The target is the response regulator with a CheY-like receiver domain and a winged-helix DNA-binding domain from Owenweeksia hongkongensis.

Target sequence (possibly a single domain): MVSNYDAMKVLIAEDHPLLLQSVCWKVQKEGFEVQGVVDGQQAKDFFISYQPDIVITDFMMPFVTGPEFIHFIRHEQNSNVPIMVLSQMGLEEEKVRCFDLGADDYLTKPFLPGELIARLNRFKRMRLAV

Starting minibinder: QASEEARREAEEAEKEAKLFFALIKAIEKVLKNSKNGKLKKEAKEFLMQFLDDGEDVPEEKVKDFKKWLEKQ

Structure prediction before any mutation:
Amino acid sequence: MVSNYDAMKVLIAEDHPLLLQSVCWKVQKEGFEVQGVVDGQQAKDFFISYQPDIVITDFMMPFVTGPEFIHFIRHEQNSNVPIMVLSQMGLEEEKVRCFDLGADDYLTKPFLPGELIARLNRFKRMRLAV
Amino acid sequence: QASEEARREAEEAEKEAKLFFALIKAIEKVLKNSKNGKLKKEAKEFLMQFLDDGEDVPEEKVKDFKKWLEKQ
């Protein structure tokens, strides 16, 4: 496990527990600091307390949906952190809605952990670029 | 030829992604339904190997492991 003060912090909201654990493990192994949550209310709470550098959120979550969480981040918290949305349906109207609300990327299930890591590394490069 | 290589890679990635999610689903059933601690441990270890090795884990090995889990 890599633990240093330069590690970017990733908040991952995914209501499928084993998938969440798998993705968190892979993300952590790749050198990020990670916090996983299983619902949208925890996502809002941990966004405030954890102050992540990058957000990965499911589109469909209990209590607070992905779109509502994006709105919270962009409108209530006034944050420009990169946001990746995970979606099972992959509907074009879902994608448009997410990007209109302020998401930066959209990944359809099923996906490989490596696909997610590649996109996460792109966010990291963009934030660190000179 | 570059276009065909890109298409083949995309098809391979899609197949592996479906396999990953199918494996997750199969292991979740074991973790929920089984009282066999050794089985649960073996299922988690296989998942960790898959996450660690990715494409190096043969498709047939994953399918065989999934079938084996379902029979337990």

All structures and changes in binding are computed, not measured.

## Candidate 1

The binder mutations are E to Y at position 16, F to W at 21, M to W at 48 and L to Q at 51. The original residues touch, respectively, target L112; L19 and loop residues K109–F111; W25; and S22, W25, K26 and P113. The predicted effect on affinity is strongly detrimental. No reliable pose emerges, so the cause is unresolved.

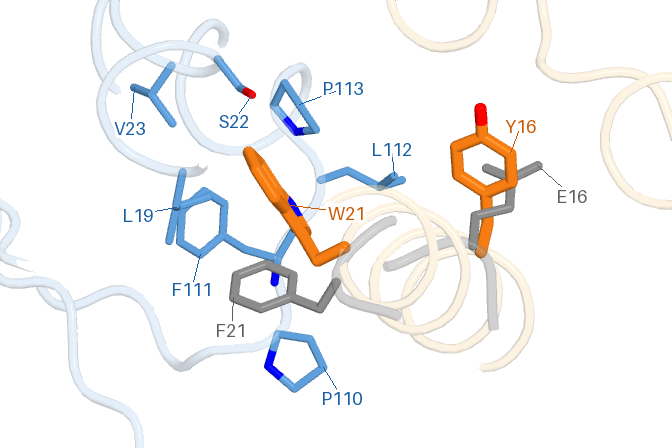
Binder F to W at 21 and E to Y at 16, overlaid on the earlier pose near target L19 and P110–P113, with old side chains gray, new ones orange and target residues blue. In every panel, a dashed line is a polar contact in that particular model; the text counts only contacts that most of the models share.

## Candidate 2

Binder E16, which touches target L112, and A17, which sits against target P110–L112, both become L. In silico, this should sharply lower affinity. The complex cannot be modelled confidently, perhaps because position 17 lacks room for leucine.

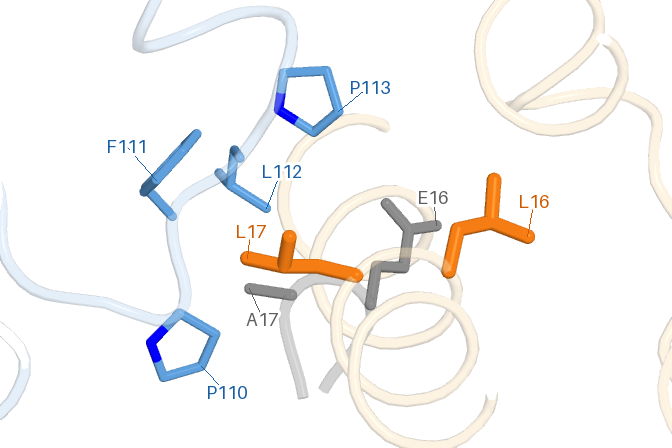
Binder A to L at 17 and E to L at 16, with target P110–P113.

## Candidate 3

The binder changes from E to F at position 16, A to E at 17, L to W at 47 and D to Y at 52. Positions 16 and 17 face the target loop, L47 touches target L18, and D52 contacts target W25 and forms a salt bridge with K29. Together, the mutations greatly reduce predicted affinity. The pose is uncertain, but a charge against the nonpolar loop could be costly.

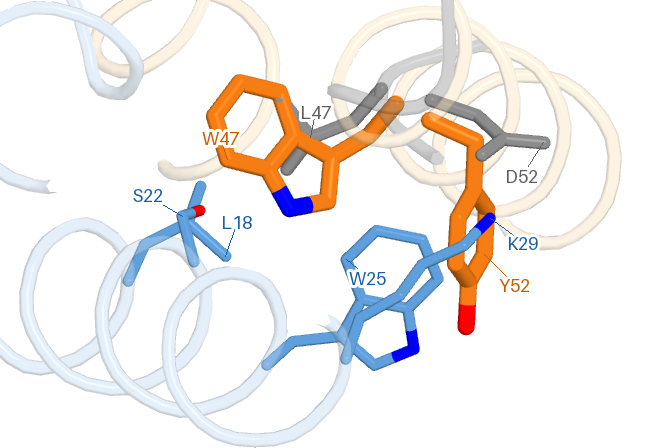
Binder D to Y at 52 and L to W at 47, overlaid on the earlier pose with target L18, S22, W25 and K29.

## Candidate 4

The binder is altered by A to V at position 13, A to I at 17, F to L at 21 and I to W at 24. A13 grazes target L112, A17 and F21 cover the loop, and I24 meets target L18. The modelled grip is thereby greatly loosened, with no dependable pose. All four replacements are hydrophobic, suggesting that shape matters too.

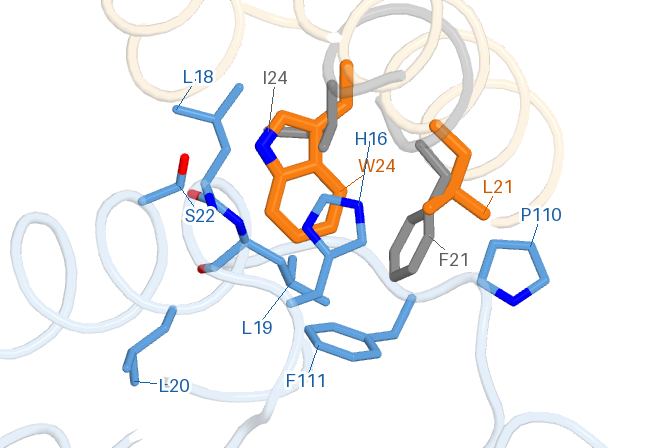
Binder I to W at 24 and F to L at 21, overlaid on the earlier pose near target H16, L18, L19 and F111.

## Candidate 5

The mutations are E to S at position 28 and M to Y at 48. Binder E28 hydrogen-bonds to target H16 and touches L18, while binder M48 rests on target W25. Binding is expected to be stronger than the starting design's, and both mutations are carried forward. S28 keeps the L18 contact without the hydrogen bond. Y48 still meets W25, whose flat indole may suit an aromatic partner, although neither mutation is tested alone.

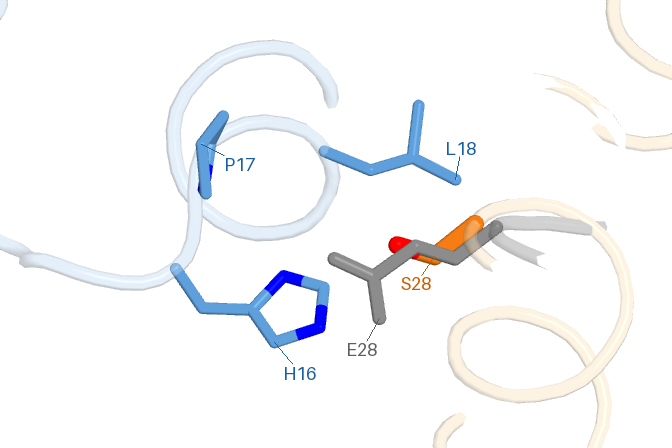
Binder E to S at 28, with target H16, P17 and L18.

## Candidate 6

The binder changes from E to D at position 16, L to M at 47 and Y to F at 48, sites that touch target L112, L18 and W25, respectively. The computed effect on affinity is detrimental. All three contacts persist, with M47 also reaching target S22 and F48 reaching Q21, but binder S28 loses L18. That loss or the missing tyrosine hydroxyl may contribute, though the contacts give no clear explanation.

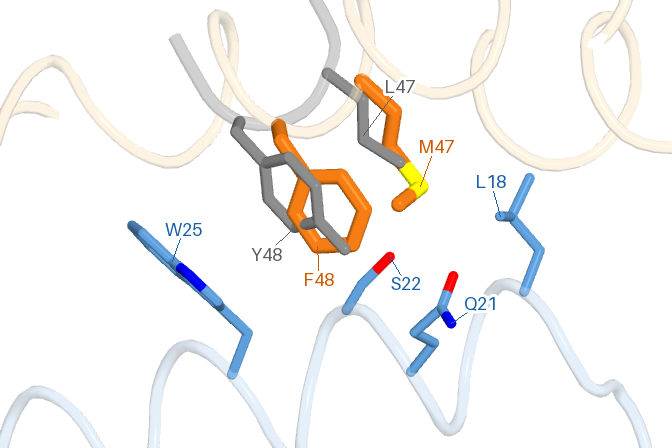
Binder Y to F at 48 and L to M at 47, with target L18, Q21, S22 and W25.

## Candidate 7

The mutations are F to V at position 20 and F to I at 21. Both binder rings touch target L19, with F20 also reaching P113 and F21 reaching K109–F111. In silico, affinity should fall steeply. No credible pose remains; smaller, β-branched side chains may cover this patch poorly and weaken the helix.

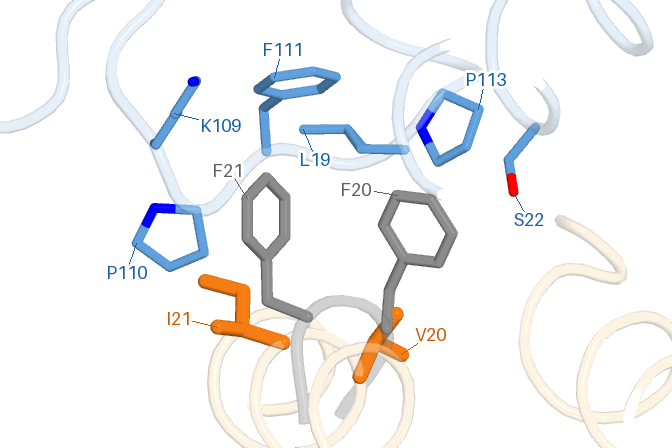
Binder F to I at 21 and F to V at 20, overlaid on the earlier pose with target L19, K109–F111 and P113.

## Candidate 8

The binder changes from E to R at position 16, F to H at 21 and K to M at 44. E16 touches target L112, F21 spans L19 and K109–F111, and K44 brushes Q21. These mutations leave predicted affinity about unchanged and are not adopted. R16 retains L112, M44 meets target L18, and H21 keeps the phenylalanine's contacts while hydrogen-bonding to the F111 backbone. A compact, flat ring may be what position 21 needs.

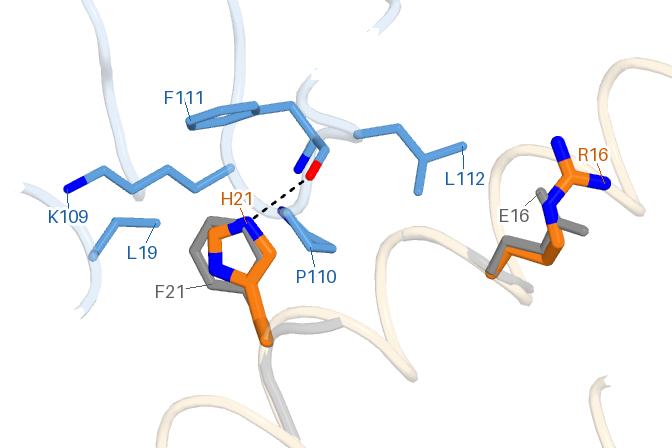
Binder F to H at 21 and E to R at 16, with target L19 and K109–L112.

## Candidate 9

The binder is altered by L to K at position 47 and L to W at 51. L47 lies on target L18, while L51 sits among S22, W25 and P113 and makes a backbone hydrogen bond with K26. The predicted grip becomes far looser, and the pose unreliable. Charge beside L18 or excess bulk at 51 could be responsible.

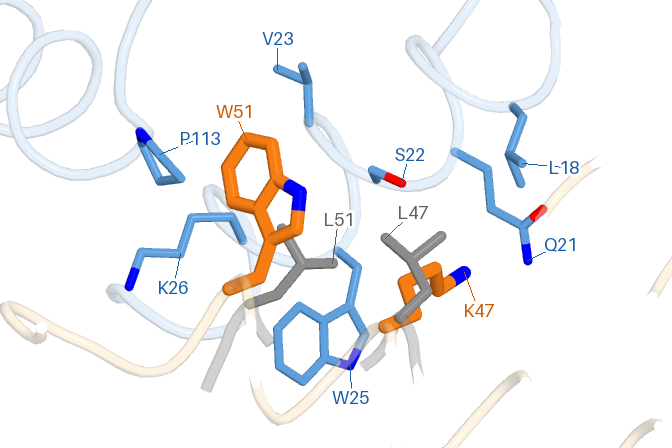
Binder L to W at 51 and L to K at 47, with target L18, S22, W25, K26 and P113.

## Candidate 10

The mutations are A to S at position 17, S to V at 28 and Y to R at 48, which face target P110–L112, L18 and W25, respectively. Binding is expected to be much weaker than the running best's. Without a trustworthy pose, added polarity at 17 and loss of the ring at 48 are both plausible causes.

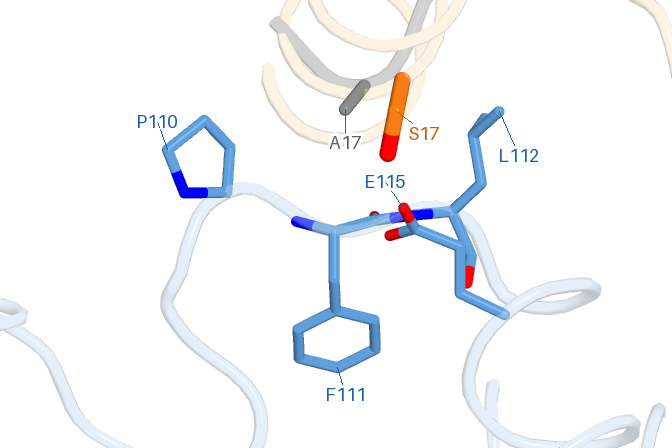
Binder A to S at 17, overlaid on the earlier pose with target P110–L112 and E115.

## Candidate 11

The binder changes from F to Y at position 20, beside target L19 and P113, and D to W at 52, beside target W25 and K29. The predicted effect on affinity is severely detrimental. The binding mode is undefined, but the pair may bury a hydroxyl, and it removes the acid that pairs with K29.

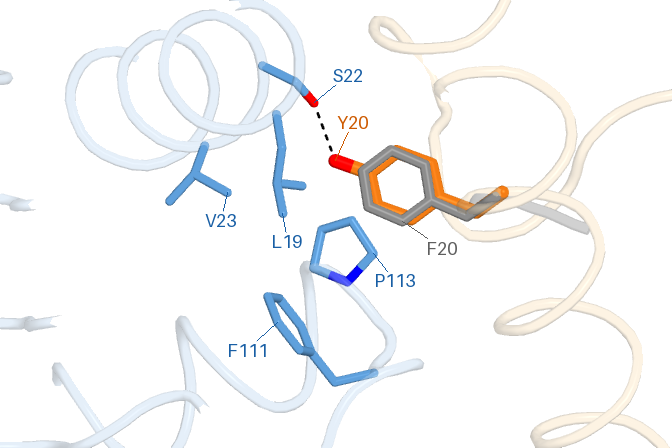
Binder F to Y at 20, with target L19, S22, V23, F111 and P113.

## Candidate 12

The mutations are A to D at position 17, K to R at 18, L to M at 47 and L to F at 51. Binder A17 lies against the target loop, K18 skims P110, L47 touches target L18, and L51 adjoins S22 and W25. In silico, affinity should drop markedly. No convincing pose forms, possibly reflecting buried charge at 17 or crowding at 51.

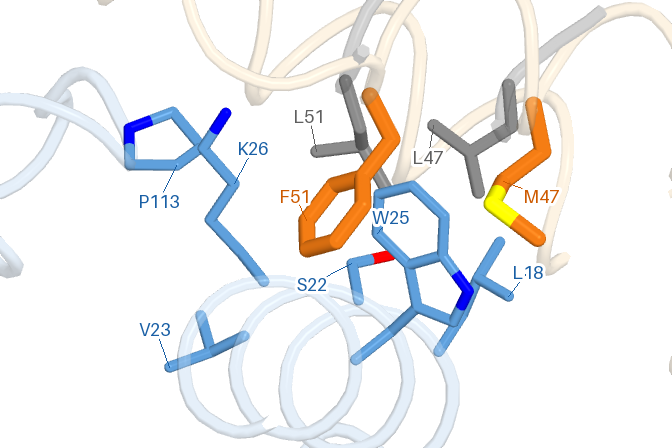
Binder L to F at 51 and L to M at 47, overlaid on the earlier pose with target L18, S22, W25 and P113.

## Candidate 13

The binder changes from A to W at position 17, F to Y at 20 and Y to L at 48, where it touches target P110–L112, L19 and P113, and W25, respectively. This greatly lowers computed affinity. The model settles on no firm pose, and tryptophan is probably too large for the alanine's place.

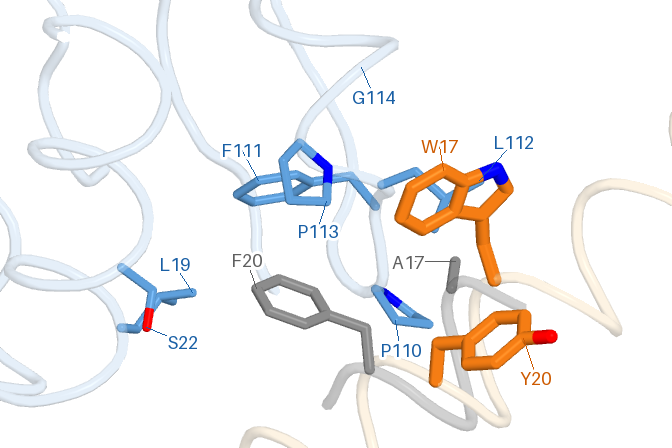
Binder A to W at 17 and F to Y at 20, overlaid on the earlier pose with target L19 and P110–G114.

## Candidate 14

The binder is altered by F to D at position 21, L to M at 47, Y to I at 48 and L to E at 51. The original residues cover target L19 and the loop, L18, and the surface around W25. The expected grip weakens drastically, leaving no well-defined pose. Two carboxylates in place of hydrophobic contacts would likely be costly to desolvate.

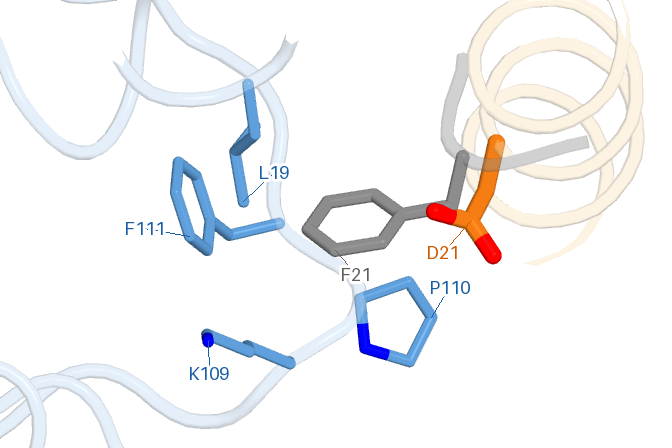
Binder F to D at 21, overlaid on the earlier pose with target L19 and K109–F111.

## Candidate 15

The mutations are K to E at position 25, N to E at 33, K to M at 44 and D to E at 52. Binder K25 and N33 make no persistent target contact, K44 lightly touches target Q21, and D52 meets W25 and pairs with K29. Binding is expected to be stronger than the running best's, and all four are carried forward. E25 hydrogen-bonds to target H16, M44 packs against L18, E33 stays clear of the target, and E52 keeps W25 but loses the salt bridge. The new contacts may explain the gain, though candidate 8 also carries M44 without a net benefit.

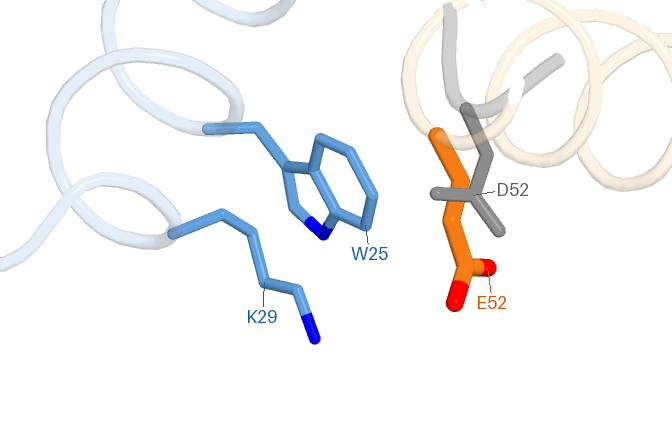
Binder D to E at 52, with target W25 and K29.

## Candidate 16

The binder changes from E to R at position 16, E to T at 59 and K to R at 67. Only E16 has a steady target contact, with L112. The predicted effect on affinity is beneficial, and all three are retained. R16 still touches L112 and the other two remain off the interface, so the contacts do not explain the gain.

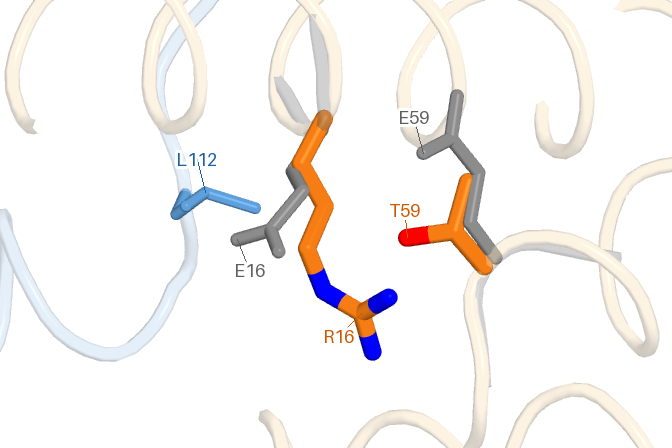
Binder E to R at 16 and E to T at 59, with target L112.

## Final design

Candidate 16 is the best overall, combining the mutations of candidates 5, 15 and 16. It is predicted to bind far better than the starting design, with a confidently modelled interface.

Final sequence: QASEEARREAEEAEKRAKLFFALIEAISKVLKESKNGKLKKEAMEFLYQFLEDGEDVPTEKVKDFKRWLEKQ

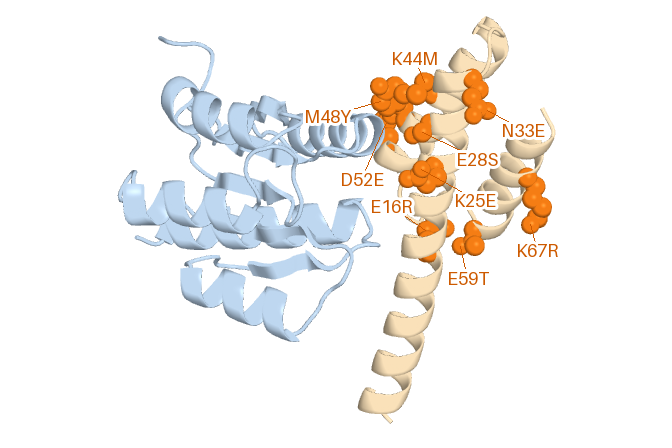
The final complex, with the target pale blue, the binder pale orange and side chains differing from the start as orange spheres.

The predictions favor a largely hydrophobic face across the binder's first two helices. Against target L19 and K109–P113, they favor a small A17, phenylalanine at 20 and a compact ring (F, or possibly H) at 21, with R16 alongside. Target L18 is best served by nonpolar binder residues I24, I27, L31, M44 and L47. Around target W25, the preferred binder residues are L51, E52 and Y48, which also hydrogen-bonds to target Q21 in the final model. Binder E25 supplies a hydrogen bond to target H16, whereas the salt bridge to K29 appears dispensable.

The predictions disfavor enlarging binder A17, replacing F20 or L51, putting charge into the hydrophobic contacts, and placing tryptophan at the interface. Every candidate changes several residues at once, so these preferences are inferred from combinations.